Biochemist: A glutamate sits midway along a loop of FliW, a flagellar assembly factor from Helicobacter, and a nanobody is designed against that site.

The target sequence is MKGEKFIVKSHILGFEDVSEVELAEIDDGALAFLSMVGRDAELLLINPYKVREYSFEVPAGIQALLDMKADSKVKVFCVFVREKQTEIRINFLAPIILNYDNHTLAQVILTAKDYPNFGVAESIKDYIKE

The starting nanobody, numbered sequentially rather than by antibody convention, is EVQLVESGGGVVQPGGSLRLSCAASGFTISDSNMYWYRQAAGIERELIASIKFDGSIYYVDSVKGRFTISRDNSENTMYLQMNSLRAEDTGLYYCAREPLLILNSGGIVIIGIMYWGQGTLVTVSS

Predicted complex (target, then binder):
């Protein structure tokens, strides 16, 4: 598998023992695979900006862990799962930030109190338009 | 909407104590670096204490040993315990938070310089 390596700076939910991952973007950055180094596991990722209006504040701790600057080259993905052949559920409350300047990655846990329009398992069908 | 509301100011004699509160809404204080400033008449606002997201604390020399900054994350509130107050501690006390760093479709956006509360007045006089 060809992917770009990243060092995990804030634990990925369910993979707290993983410190290194590989990211492989597909579909012009709309989707990605995140492979867990040392585990036989992958997460499916989707670019949330291609799905809905999406904006969030980066907590000070995450900024520090990723060494974020105003000109940092970053990308954001959300984890999704396929429940049935056609049912995709996206977690908008736990975005993954990648800093391409230093190849670091962190997952941010957002609270529903601060982001009442974001859900942990939203159906992609809610954002598909005819 | 980000809001900061200070309270707990009042009139106190030299040597007395006050506890200031800064109630935050629209964000989680433990995710931010938070600050106390004060402004005496005819003087620019000055930083007097800070508490960072990781719990690191700073005090300016003139308040060390007399003031204690703390926070209660369950109440989303920061505190400034002020003991052994002096006449020179008189002023308008502000809490503040660092500028927002937002990620949106256009990338990183920094919004504002600092968020400020309205201030709470502390008067130390006989």

Structural biologist: All structures and binding outcomes here are computed, not measured. That glutamate, target Glu57, forms a salt bridge with binder Arg97. In CDR3, Leu101 and Leu103 make backbone hydrogen bonds with target Val58 and Phe56, respectively. Each candidate is compared with its parent, the best design so far.

Biochemist: How does T28K/D31Y/I110L fare?

Structural biologist: It comes out far behind in the prediction. In the parent, Thr28 hydrogen-bonds to target Asp114, Asp31 meets target Pro59 and Ala60, and Ile110 touches target Ala70. The candidate has no reliable placement, and no single mutation can be blamed.

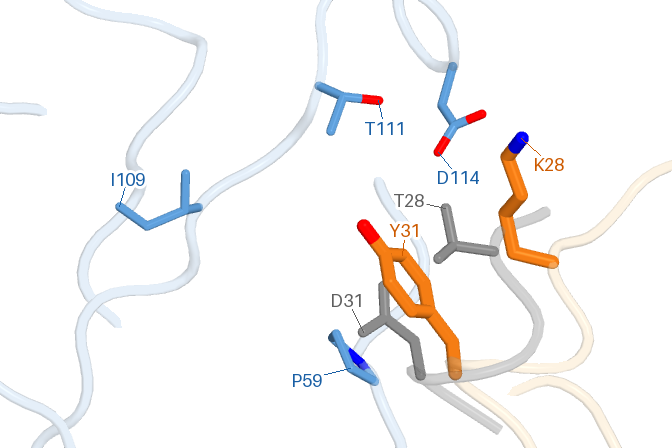
D31Y and T28K near target Pro59, Thr111 and Asp114, with old side chains gray, new ones orange and target residues blue. In every panel, a dashed line is a polar contact in that particular model; some don't hold up in repeat predictions, and the text doesn't count them.

Biochemist: And F53I/R97P/S105D?

Structural biologist: Far behind, with no dependable model of the complex. Proline cannot keep the salt bridge, and the other mutations replace Phe53, against target Ala60, Gly61 and Ala64, and Ser105, against target Tyr49.

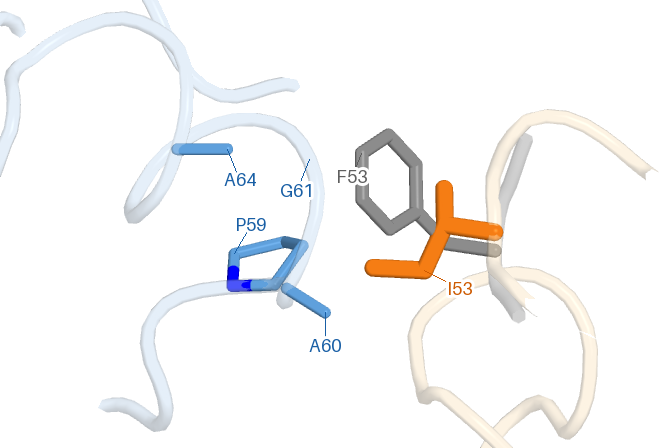
F53I, overlaid on the parent's pose, beside target Ala60, Gly61 and Ala64.

Biochemist: What about I102G alone?

Structural biologist: That comes out far ahead in the prediction and becomes the parent. Isoleucine rests on target Phe56 and Glu57, which glycine only grazes. Binder Leu100 gains target Ala60, and Leu101 trades packing on target Val58 for Met68, although Leu103 loses its hydrogen bond to target Tyr49. Less bulk may let CDR3 settle better.

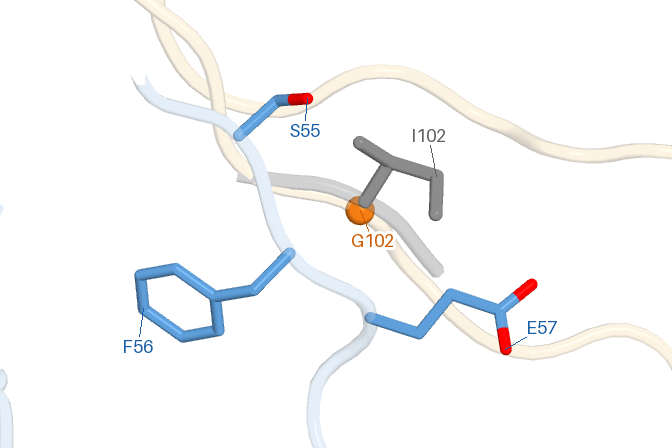
I102G beside target Ser55, Phe56 and Glu57.

Biochemist: Where does D31N/I108L/I110G land?

Structural biologist: Far behind. Binder Ile108 lies against target Met68, Ala70, Ser72 and Val74, and Ile110 also covers that alanine. Reshaping this nonpolar cover could be costly, but the new pose is too uncertain to tell.

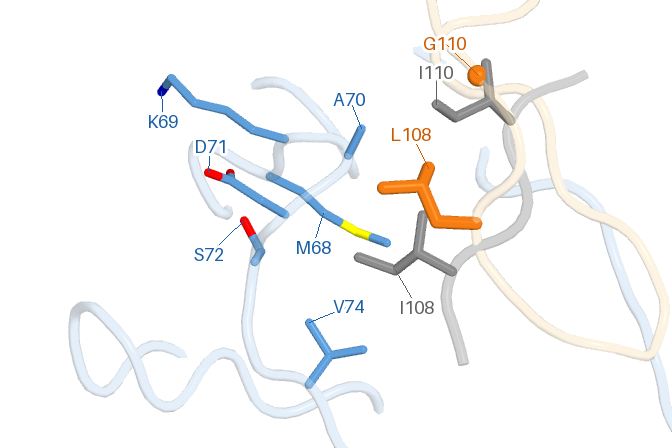
I108L and I110G, overlaid on the parent's pose, near target Met68, Ala70 and Val74.

Biochemist: How about D31L/L101W/G102L?

Structural biologist: It comes out behind. Tryptophan keeps leucine's contacts, including target Gln63 and Met68. Binder Leu31 keeps the backbone bond to target Ala60 but leaves Pro59, while Leu102 leans on target Glu57. Renewed bulk at 102 may contribute.

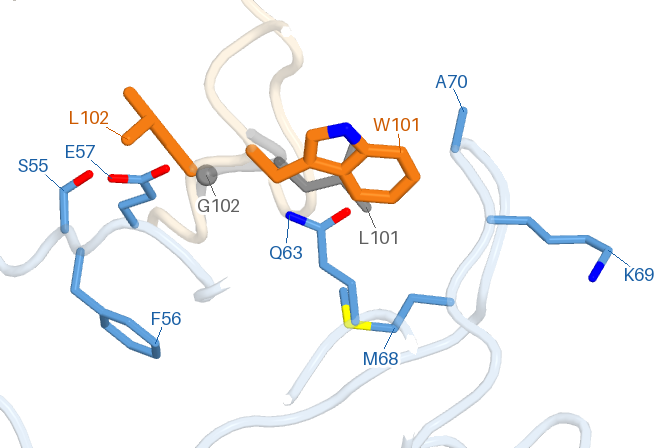
L101W and G102L with target Glu57, Gln63 and Met68.

Biochemist: What does F53Y/L103I/S105G do?

Structural biologist: It comes out about level, so the parent stays. Binder Ile103 keeps the hydrophobic contacts with target Phe56, Val58, Met68 and Ile97, adding Val76. Tyr53 loses target Ala64, and Gly105 hardly reaches target Tyr49. Gains and losses may cancel.

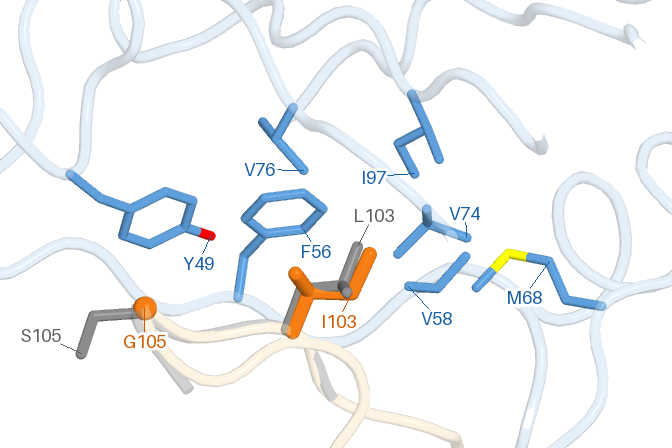
L103I and S105G with target Tyr49, Phe56, Val76 and Ile97.

Biochemist: And L100I/L101D/N104E?

Structural biologist: The prediction puts it far behind, without a trustworthy pose. The parent's Leu100 touches target Glu57 and Ala60, Leu101 covers target Gln63 and Met68 through Ala70, and Asn104 meets target Ser55. Burying a charge at 101 is one plausible cost.

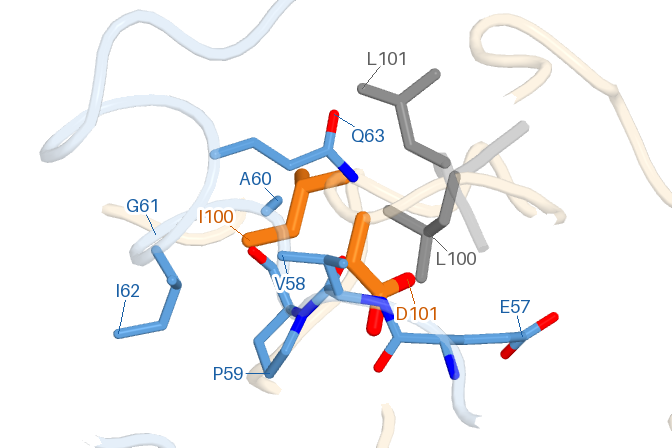
L101D and L100I, overlaid on the parent's pose, along target Glu57 through Gln63.

Biochemist: What happens with F27R/L100S/S105Y?

Structural biologist: It also falls far behind and cannot be placed reliably. The parent's Phe27 backbone bonds to target Asp114. Serine would shrink Leu100's packing surface, and tyrosine might crowd target Tyr49, but the cause is unresolved.

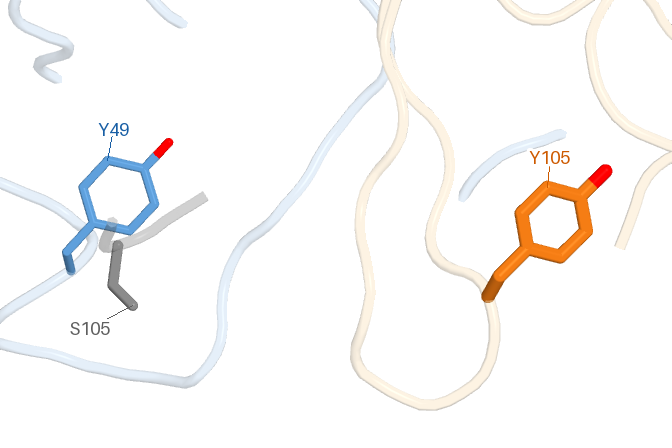
S105Y, overlaid on the parent's pose, beside target Tyr49.

Biochemist: And T28N/G102N/L103Y?

Structural biologist: Far behind, with no clear docking arrangement. Tyrosine may be too large and polar for the hydrophobic patch holding Leu103. The candidate also enlarges Gly102 and replaces Thr28, the partner of target Asp114.

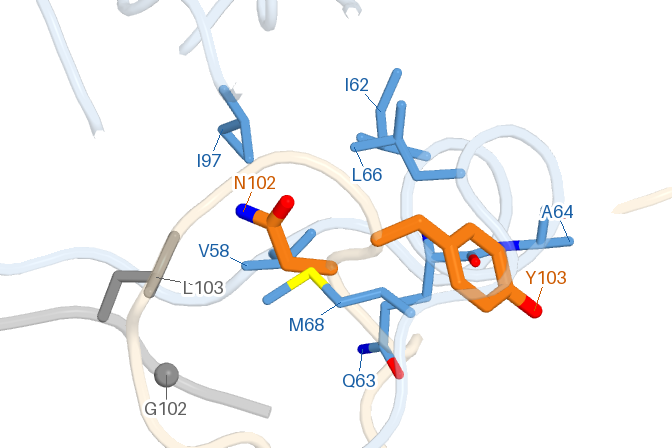
L103Y and G102N, overlaid on the parent's pose, near target Val58, Met68 and Ile97.

Biochemist: How does L100A/N104D/I111S compare?

Structural biologist: It comes out ahead and is carried forward. Binder Ala100 keeps target Glu57 but loses Ala60, Asp104 still meets target Ser55, and Ser111 gives up isoleucine's contact with target Glu57. Binder Val109 takes over target Met68 and Ala70 from Ile108, and Leu103 gains target Val76. That repacking may explain the gain, though no mutation is isolated.

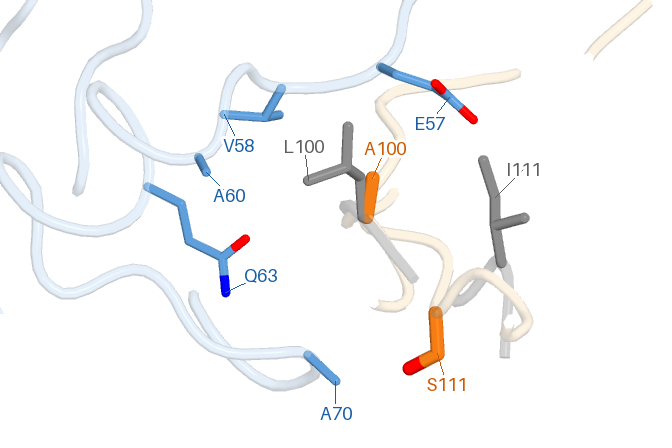
L100A and I111S with target Glu57, Ala60 and Ala70.

Biochemist: What about D31N/A100L/G102V?

Structural biologist: This comes out ahead in the prediction, making it the parent. Binder Asn31 keeps aspartate's contacts, Leu100 regains target Ala60, and Val102 only brushes the target loop. Asp104 and the Leu103 backbone now hydrogen-bond to target Ser55, although Leu103 leaves target Met68. Position 102 evidently need not be glycine.

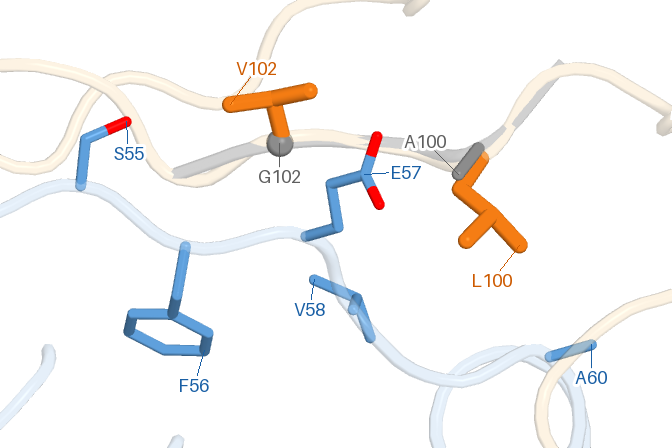
A100L and G102V with target Ser55, Glu57 and Ala60.

Biochemist: And L100N/V102N/S105F?

Structural biologist: It ends up far behind, its pose uncertain. Asparagine puts a polar group where Leu100 packs. The parent's Val102 and Ser105 make only glancing contact, but phenylalanine might not fit beside target Tyr49 and Tyr54.

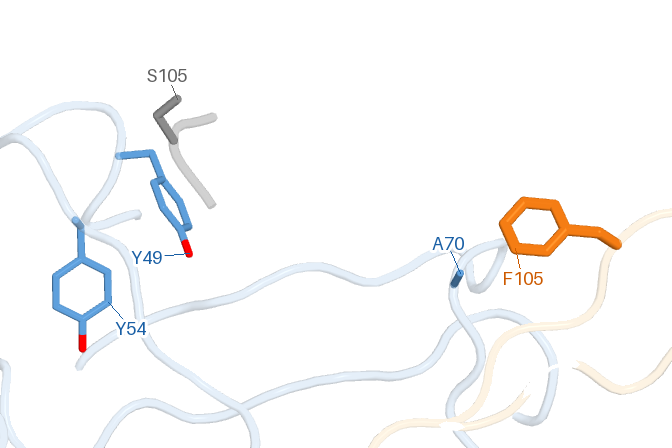
S105F, overlaid on the parent's pose, near target Tyr49, Tyr54 and Ala70.

Biochemist: Where does T28I/D104F/G106L stand?

Structural biologist: Far behind, again without a credible complex. Nonpolar side chains cannot reproduce the hydrogen bonds from Thr28 to target Asp114 and from Asp104 to target Ser55. Leucine also adds bulk where Gly106 skims target Tyr49.

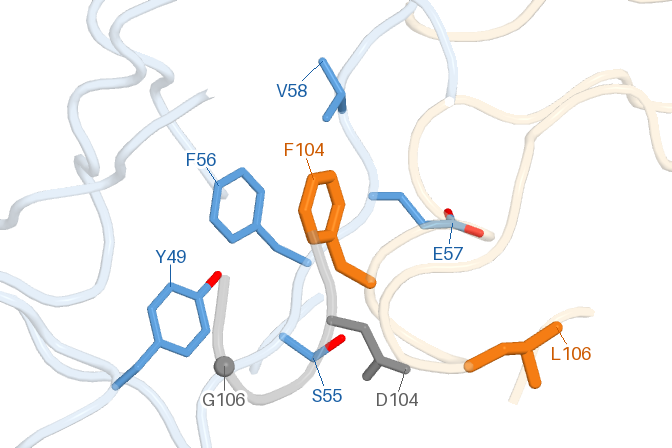
D104F and G106L, overlaid on the parent's pose, near target Tyr49 and Ser55.

Biochemist: How about N31Y/F53A/D104I?

Structural biologist: It comes out far behind in the prediction. Binder Tyr31 and Ala53 hold no stable contact, whereas their predecessors cover target Pro59 and the following helix. Ile104 loses the hydrogen bond to target Ser55. Any of these losses could matter.

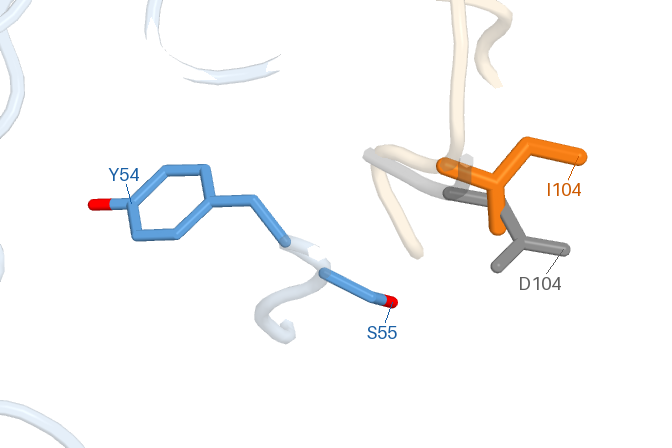
D104I beside target Tyr54 and Ser55.

Biochemist: And T28S/L103K/S105D?

Structural biologist: Far behind, with no convincing placement. Lysine would bring a charge to Leu103's hydrophobic patch, a likely penalty. Serine could still bond to target Asp114, and Ser105 scarcely meets the target, but neither accompanying mutation can be cleared.

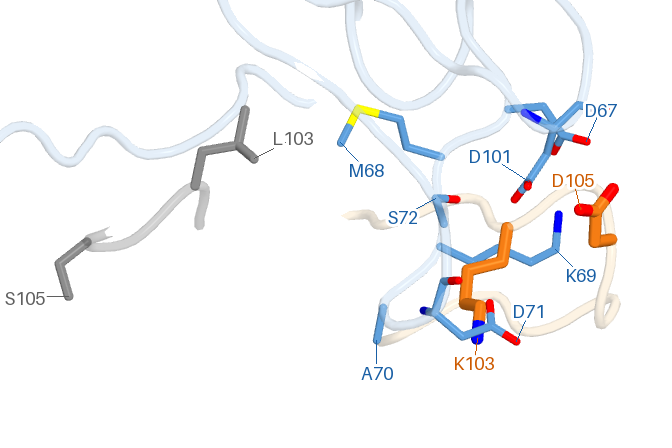
L103K and S105D, overlaid on the parent's pose, near target Asp67 through Ser72.

Biochemist: What does F27I/F53L/G106R give?

Structural biologist: A candidate that comes out behind. Binder Leu53 keeps target Ala60 but loses Gly61 and Ala64, perhaps because a flat ring covers these small helix residues better. Leu103 also loses target Val58 and Ile97. The Ile27 backbone gains a bond to target Asp114, while Arg106, like glycine, only grazes target Tyr49.

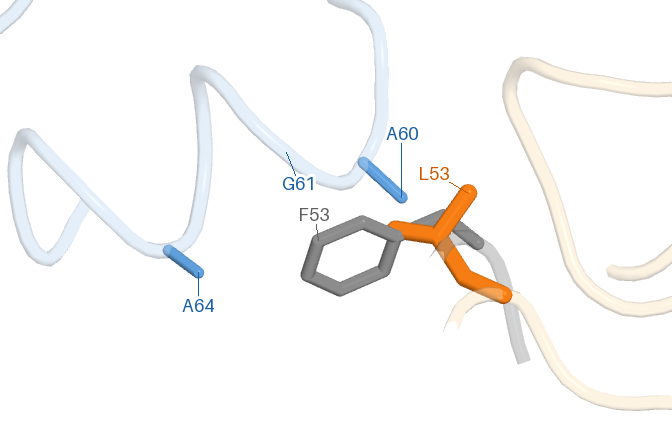
F53L against target Ala60, Gly61 and Ala64.

Biochemist: Which design is best overall?

Structural biologist: The one carrying D31N/I102V/N104D/I111S, which comes out far ahead of the start in the prediction.

Its sequence is EVQLVESGGGVVQPGGSLRLSCAASGFTISNSNMYWYRQAAGIERELIASIKFDGSIYYVDSVKGRFTISRDNSENTMYLQMNSLRAEDTGLYYCAREPLLVLDSGGIVISGIMYWGQGTLVTVSS

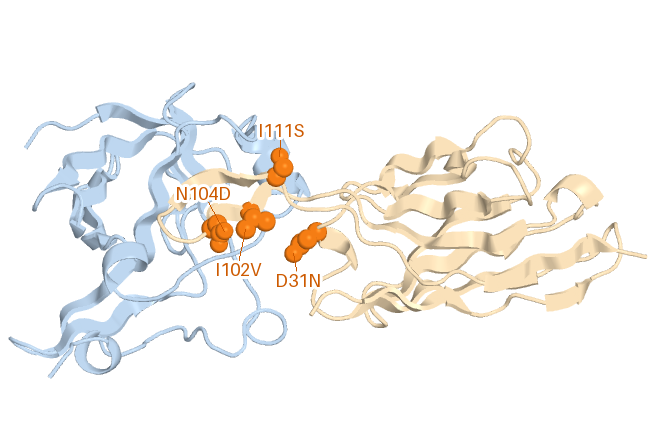
The whole final complex, with the target pale blue, the binder pale orange and side chains differing from the start as orange spheres.

Biochemist: So what does this target want from a binder?

Structural biologist: The predictions favor a CDR3 whose backbone pairs with target Phe56 and Val58, with leucine or isoleucine at 103 reaching target Val76 and Ile97. Binder Leu100, Leu101 and Val109 supply nonpolar packing, and an aromatic ring at 53 covers the target helix. Polar partners surround this core: Arg97 for target Glu57, Asp104 for target Ser55, Thr28 for target Asp114, and the Asn31 backbone for target Ala60.

At binder position 102, they favor glycine or valine, and removing isoleucine there is the only effect isolated. More tentatively, since those mutations come in groups, they argue against charge at 101 or 103, large rings at 31, 103 or 105, nonpolar side chains at 104, and losing the ring at 53.